# Mutating an antibody Fv against a HicB family antitoxin

The target is a bacterial HicB family antitoxin from a type II toxin-antitoxin system.

Target sequence: MKESALYAKIVEWSEEDQCFVGSAPGLVYGGCHGLDEKEVFDKLCQIVDEIIQLYHQEGKSLPPPTAGRDLANSLQQIA

Starting Fv, with heavy (H:) and light (L:) chains each numbered sequentially: VH: QVQLQESGAGLVKPSETLSLTCGVAGGINLNYSWSWIRQPPGKGLEWIGEIFFDIFTFYNPSLKSRVTISVDTSKSQFSLKLSSVTAADTAVYYCARGKGYYFRGSPFAYWGQGTLVTVSS VL: DIQMTQSPSILSASVGDRVTITCRASQSIGNYLAWYQQKPGKAPTLVIYDAYKLQSGVPSRFSGTESGTEFTLTISSLQPDDFATYYCQQTYRRPSTFGQGTKLEIK

Backbone model:
């Protein structure tokens, strides 16, 4: 789960679609949706794993991390 | 408002490459899937493939060895090449954009008008 | 691949009738199903997505339901403009697949 943990995952309510929407900014936007917030989060975790594997299969570098205490500490050291 | 329009040759000879371009008025947003679908005359719809995030292409396994889909975001265009065509590839070809919030497959809210491509000697 | 089987192939009905078209998936697809209307010589237009959600601009006489792997499109009071061929599409997994179509003929 290490690479997946580098990416922030957001589940939010969409008034337009009357459902929860899951996104991982910088990686996938609106990759899943549903009526149960926890189920959408579970789907989002699976999708993040899938897209990370697509990057590996294509031989492409992963996008910059968007989450994690280690990232926050690194950004503070640069400042 | 997104508007799509197919262009390309309407007649292709057997064994040659079918090549189509979809122009996208309103621009190509990389957060949506951009797809090609075809429909043989009098028959149903077949998903050909799509490009997602400009870096991931997905193709129908039945066509995978012969299909290339590409995008040029600076020209607001995406394209289809289908090699080694036969009479079975005669169809109306549509370009389409998926709805947001789908990763593994999408409903298509926006379609081009379609263009008939005939494969004939 | 997930196969989508529509029934009936051809449906004849009169203006004002309530009509139902059925689509069955070969495996569970949740509510990831769309319905399209296609008139002769035209591109398909999206009617229903996520099994029951009405696409913007589509008349409210159209509705969708799901039960297990069986999905229905219902037109509550058929209008002349509804003469068309209808297709279902699963949006659950690639390759995305369509039903074979149901031609709705108005008597």
């Amino acid at each position: 789960m290490k690479e997946s943990a580098l990416y922030a995952k957001i589940v939010e309510w969409s008034e337009e679609d009357q459902c929860f929407v899951g996104s991982a900014p910088g990686l996938v936007y609106g990759g899943c949706h549903g009526l149960d917030e926890k189920e959408v989060f579970d789907k989002l975790c699976q999708i993040v794993d899938e897209i990370i594997q697509l990057y590996h299969q294509e031989g492409k570098s992963l996008p910059p991390p968007t989450a994690g205490r280690d990232l926050a500490n690194s950004l503070q050291q640069i400042a | 408002q997104v508007q799509l329009q197919e262009s390309g040759a309407g007649l292709v000879k057997p064994s040659e490459t079918l090549s189509l371009t979809c122009g996208v008025a309103g621009g190509i947003n990389l957060n949506y899937s951009w797809s090609w679908i075809r429909q043989p005359p009098g028959k149903g719809l077949e998903w050909i493939g799509e490009i997602f995030f400009d870096i991931f292409t997905f193709y129908n396994p039945s066509l995978k060895s012969r299909v290339t889909i590409s995008v040029d975001t600076s020209k607001s265009q995406f394209s289809l090449k289908l090699s080694s065509v036969t009479a079975a590839d005669t169809a109306v070809y549509y370009c389409a954009r998926g709805k947001g919030y789908y990763f593994r497959g999408s409903p298509f809210a926006y379609w081009g008008q379609g263009t008939l491509v005939t494969v004939s000697s | 691949d997930i196969q989508m089987t529509q029934s009936p192939s051809i449906l004849s009905a009169s203006v004002g009738d309530r009509v139902t078209i059925t689509c069955r998936a070969s495996q569970s697809i949740g509510n990831y199903l769309a319905w399209y209307q296609q008139k002769p010589g035209k591109a398909p237009t999206l009617v229903i997505y996520d099994a029951y959600k009405l696409q913007s601009g589509v008349p409210s006489r159209f509705s969708g339901t799901e039960s297990g792997t069986e999905f229905t499109l219902t037109i509550s009071s058929l209008q002349p403009d509804d003469f068309a061929t209808y297709y279902c599409q699963q949006t659950y997994r690639r390759p995305s697949t369509f039903g074979q179509g149901t031609k709705l003929e108005i008597k």

All structures and binding effects here are computational predictions, not measurements.

## L:S96A

Problem: What does removing a hydroxyl from CDR-L3 do?

Solution: L:S96A leaves predicted binding about the same. Neither serine nor alanine keeps a consistent contact with the target, and the starting design remains the current lead.

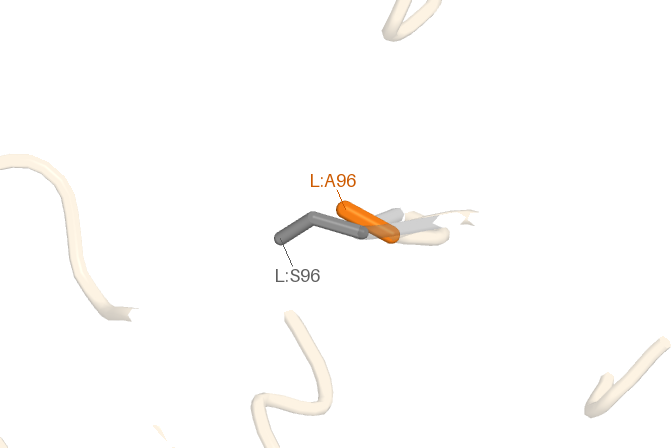
L:S96A, with the old side chain gray and the new one orange; target residues, blue in close-ups, are too distant to appear here. These views use one predicted model apiece and draw its polar contacts as dashes; the text goes by what most predictions agree on, which may be fewer bonds.

## H:N31M

Problem: How does a longer, nonpolar side chain fare in CDR-H1?

Solution: H:N31M scores about level with the current lead and is not kept. Asparagine grazes target Tyr29, while methionine rests against it, to no evident benefit.

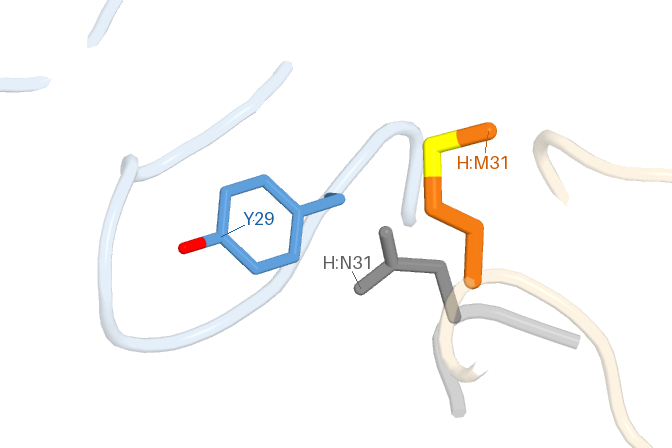
H:N31M beside target Tyr29.

## H:Y101P

Problem: What happens when proline replaces a CDR-H3 tyrosine?

Solution: H:Y101P is predicted to bind worse and is dropped. H:Tyr101 lies against target Asp17, Val21 and Gly30, and its backbone hydrogen-bonds to target Gly30 and His33. Proline meets only target Tyr29, in a shifted pose. Losing both the aromatic ring and the backbone NH probably undoes this anchor.

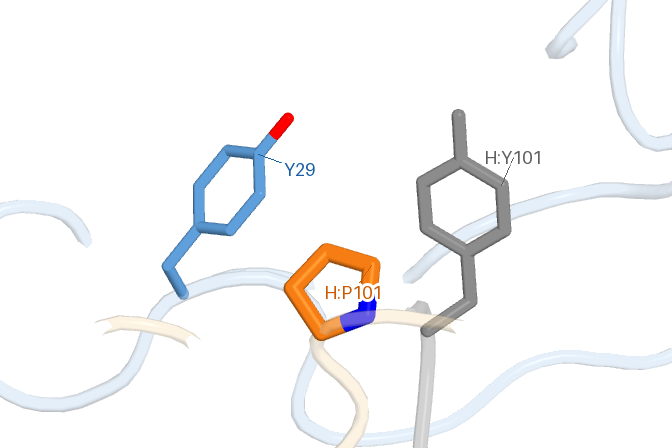
H:Y101P near target Tyr29, with the old binder overlaid on the new pose.

## H:F53Q

Problem: What comes of trading a CDR-H2 ring for an amide?

Solution: H:F53Q outperforms the starting design in silico and becomes the current lead. Phenylalanine touches target Val28 and Ile51; glutamine instead lies against target Tyr29 and hydrogen-bonds to its backbone, which may explain the gain. Nearby, H:Phe52 picks up target Val28, and H:Phe56 takes over from H:Ile55 against target Lys60.

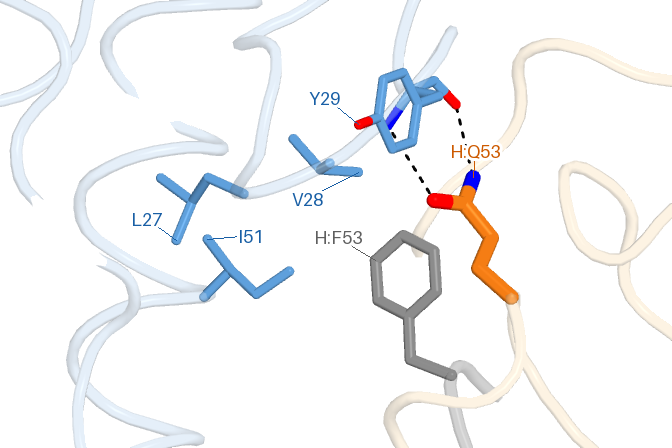
H:F53Q with target Leu27, Val28, Tyr29 and Ile51.

## H:F58V

Problem: Does shrinking another CDR-H2 phenylalanine matter?

Solution: Predicted binding holds steady with H:F58V, so the current lead stays. Valine gives up the contact with target Leu54, as does H:Phe103. H:Phe52 moves from target Val28 to Leu54, and H:Gln53 shifts its packing from target Tyr29 to Val28 and Ile51, so neighbors may be compensating.

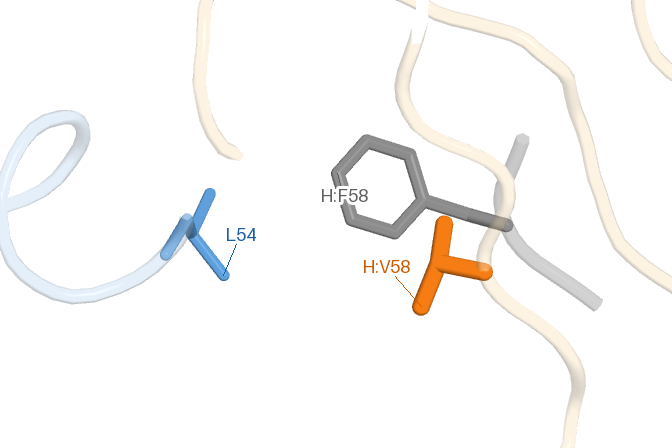
H:F58V beside target Leu54.

## H:I55L

Problem: What does moving a side-chain branch in CDR-H2 change?

Solution: H:I55L roughly ties the current lead in silico and is set aside. Isoleucine touches target Tyr55, whereas leucine hydrogen-bonds through its own backbone to target Lys60. H:Phe56 loses its contact with that lysine.

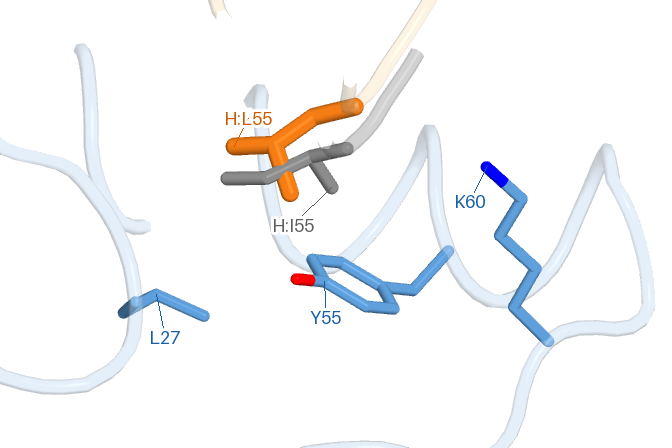
H:I55L with target Leu27, Tyr55 and Lys60.

## H:F56Y

Problem: How does CDR-H2 respond to an added hydroxyl?

Solution: Predicted binding is far weaker with H:F56Y, which is discarded. H:Phe56 nestles among target Ile51, Leu54, Tyr55, Glu58 and Lys60, and a hydroxyl may be costly to bury there. The variant cannot be placed reliably on the target, so this explanation is tentative.

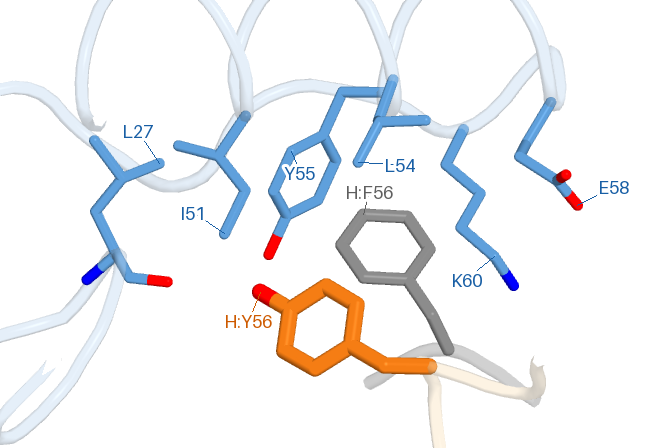
H:F56Y overlaid on the earlier pose, with target Leu27, Ile51, Leu54, Tyr55, Glu58 and Lys60.

## L:Y32F

Problem: What about removing a hydroxyl from CDR-L1?

Solution: L:Y32F makes little difference to predicted binding and is not adopted. Tyrosine only brushes target Lys43, so there is probably little to lose. Phenylalanine finds no lasting partner, and H:Phe103 loses touch with target Leu54.

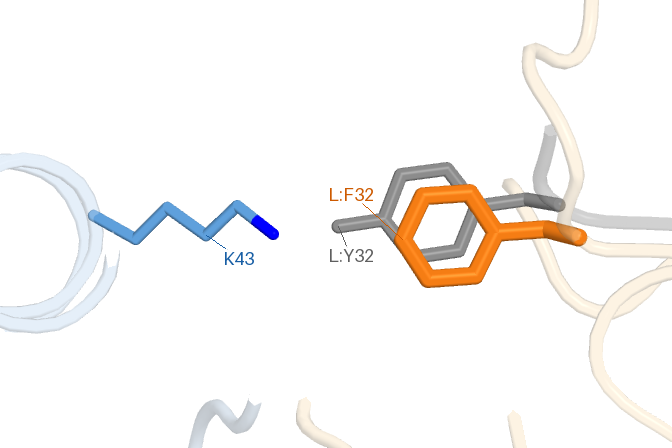
L:Y32F near target Lys43.

## L:K53R

Problem: Does it matter which positive side chain CDR-L2 carries?

Solution: L:K53R is predicted to bind better and joins H:F53Q in the current lead. Lysine skims target His33, while arginine hydrogen-bonds to the backbone of target Asp17 and Gln18. With charge unchanged, the likely advantage is arginine's broader array of hydrogen-bond donors. L:Asp50 also gains packing against target His33, though H:Phe56 loses target Ile51.

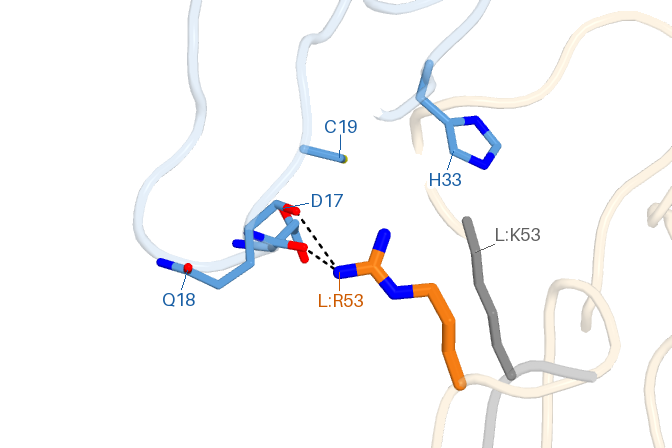
L:K53R with target Asp17, Gln18, Cys19 and His33.

## H:G100I

Problem: What happens when a CDR-H3 glycine gains a branched side chain?

Solution: H:G100I scores about even with the current lead, so glycine stays. A glancing approach to target Tyr29 and Gly30 becomes packing against Tyr29. H:Tyr102 loses a backbone hydrogen bond with target Gly30, perhaps offsetting that gain.

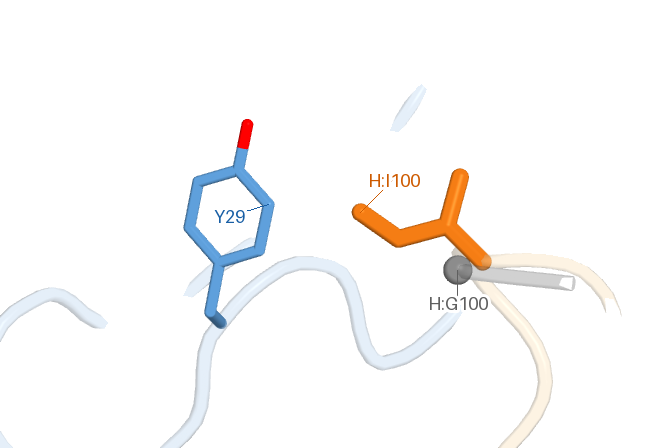
H:G100I beside target Tyr29.

## H:F52I

Problem: How does isoleucine compare with a ring at this CDR-H2 position?

Solution: Predicted binding is stronger with H:F52I, which is added to the current lead. Phenylalanine touches target Val28, yet isoleucine has no stable target contact, so the benefit is probably indirect. H:Gln53 gains a hydrogen bond to the backbone of target Leu27, H:Ile55 meets target Lys60, and H:Leu30 replaces H:Asn31 against target Tyr29. Meanwhile, H:Tyr101 lets go of target Asp17.

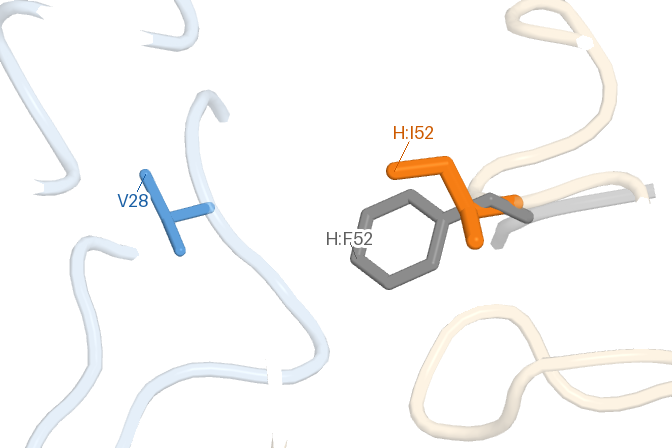
H:F52I near target Val28.

## H:R104Y

Problem: What follows from exchanging a CDR-H3 charge for a polar ring?

Solution: H:R104Y is predicted to bind about as well as the current lead, which stands. Arginine's salt bridge to target Glu50 gives way to a hydrogen bond with it and packing against target Ile47 and Glu50. H:Phe103 loses its own contact with that glutamate, and the trade appears even.

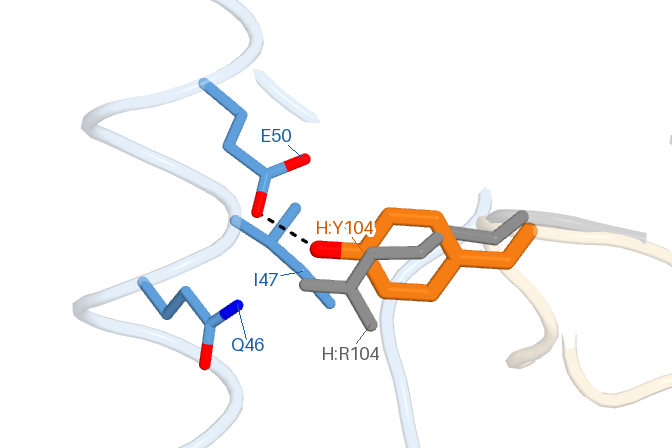
H:R104Y with target Gln46, Ile47 and Glu50.

## H:Y102D

Problem: How does a small acid fare in CDR-H3?

Solution: H:Y102D underperforms in silico and is dropped. Tyrosine leans on target His33; aspartate keeps that contact, touches target Cys32, and hydrogen-bonds to target His33 and, backbone to backbone, Gly30. Salt bridges appear elsewhere too. However, H:Tyr101 loses its backbone bond to target Gly30, and H:Leu30 and H:Gln53 stop packing against target Tyr29. The contacts alone do not explain why the losses prevail.

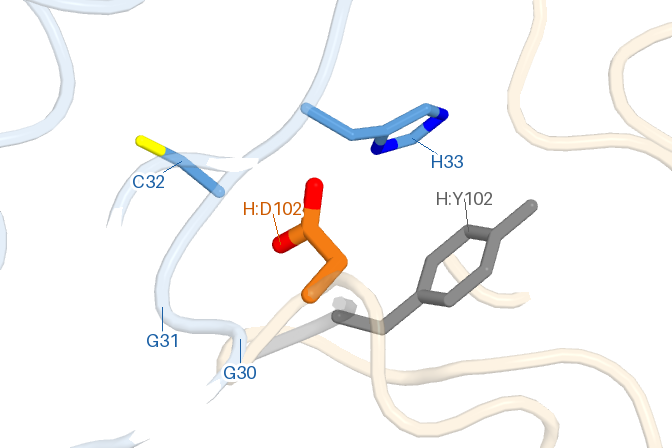
H:Y102D with target Gly30, Gly31, Cys32 and His33.

## H:G100A

Problem: What does a single methyl do at the CDR-H3 glycine?

Solution: H:G100A scores far below the current lead and is rejected. Glycine grazes target Gly30, and alanine only grazes target Tyr29 through Gly31, but the pose moves. Despite new contacts with target Glu16 and Val28, H:Gln53 loses its bond to target Tyr29, H:Phe58 leaves target Leu54, and H:Tyr101 leaves target Val21. Simple crowding is a poor explanation, since the larger isoleucine is tolerated, albeit before H:F52I. The cause remains unclear.

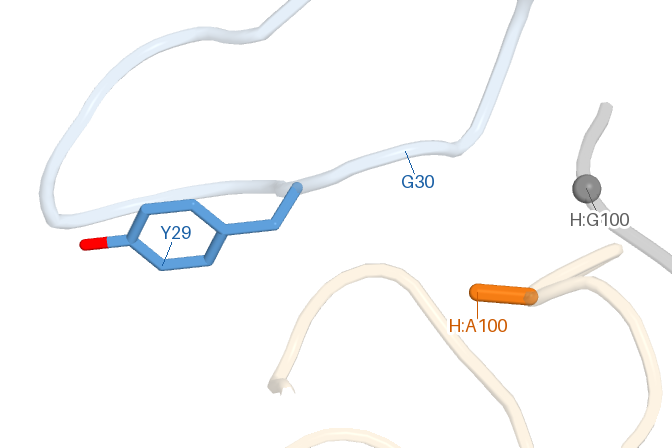
H:G100A near target Tyr29 and Gly30, with the old binder overlaid on the new pose.

## L:R53Y

Problem: How does tyrosine compare with arginine in CDR-L2?

Solution: L:R53Y is predicted to bind far worse, so arginine stays. The hydrogen bonds to the backbone of target Asp17 and Gln18 vanish, leaving a faint contact with target Leu35. Lysine also lacks these bonds, suggesting that they underlie arginine's advantage.

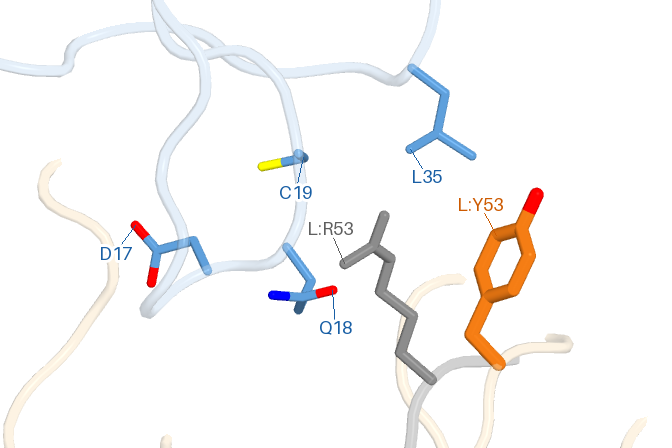
L:R53Y with target Asp17, Gln18, Cys19 and Leu35.

## H:F103K

Problem: What happens when lysine replaces this CDR-H3 phenylalanine?

Solution: H:F103K underperforms by a wide margin in silico and is not kept. The ring covers target Ile47, Glu50 and Ile51. Lysine retains target Ile47, forms a salt bridge with Glu50 and makes a backbone hydrogen bond with Gly31, but loses Ile51. The pose shifts, pulling H:Leu30 and H:Gln53 out of their packing with target Tyr29, and H:Ile55 off target Lys60. New polar contacts apparently cannot replace the ring's hydrophobic fit.

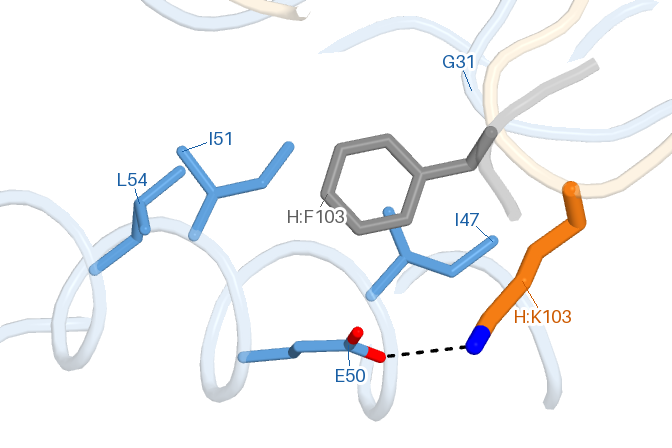
H:F103K with target Gly31, Ile47, Glu50, Ile51 and Leu54.

## The resulting design: H:F52I/F53Q and L:K53R

The best design carries these three mutations. It is predicted to bind far better than the start, with a confidently modelled interface.

Final sequence: VH: QVQLQESGAGLVKPSETLSLTCGVAGGINLNYSWSWIRQPPGKGLEWIGEIIQDIFTFYNPSLKSRVTISVDTSKSQFSLKLSSVTAADTAVYYCARGKGYYFRGSPFAYWGQGTLVTVSS VL: DIQMTQSPSILSASVGDRVTITCRASQSIGNYLAWYQQKPGKAPTLVIYDAYRLQSGVPSRFSGTESGTEFTLTISSLQPDDFATYYCQQTYRRPSTFGQGTKLEIK

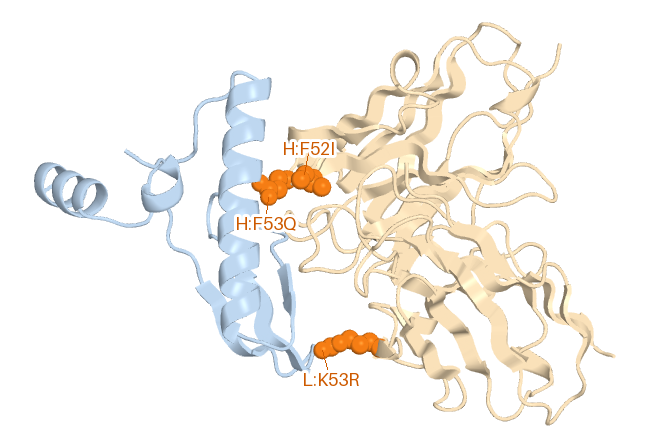
The final complex, with the target pale blue, the binder pale orange and the side chains of H:F52I/F53Q and L:K53R as orange spheres.

## What this target wants from a binder

Along the target helix from Ile47 to Glu58, the predictions favor nonpolar rings at H:Phe56 and H:Phe103. Nearby positions are more forgiving: H:55 accepts leucine, H:58 valine and H:104 tyrosine.

Against the target's loops and strands, they favor hydrogen bonds to backbone. H:Gln53 reaches target Leu27 and Tyr29, L:Arg53 reaches target Asp17 and Gln18, and H:Tyr101 pairs with target Gly30. They also prefer H:Tyr102 over aspartate beside target His33, and isoleucine over phenylalanine at H:52, probably for its effect on neighbors.

The predictions argue most strongly against tyrosine at H:56 or L:53, lysine at H:103 and alanine at H:100, and also against proline at H:101. New salt bridges seem a poor exchange when the existing packing and backbone bonds are disturbed.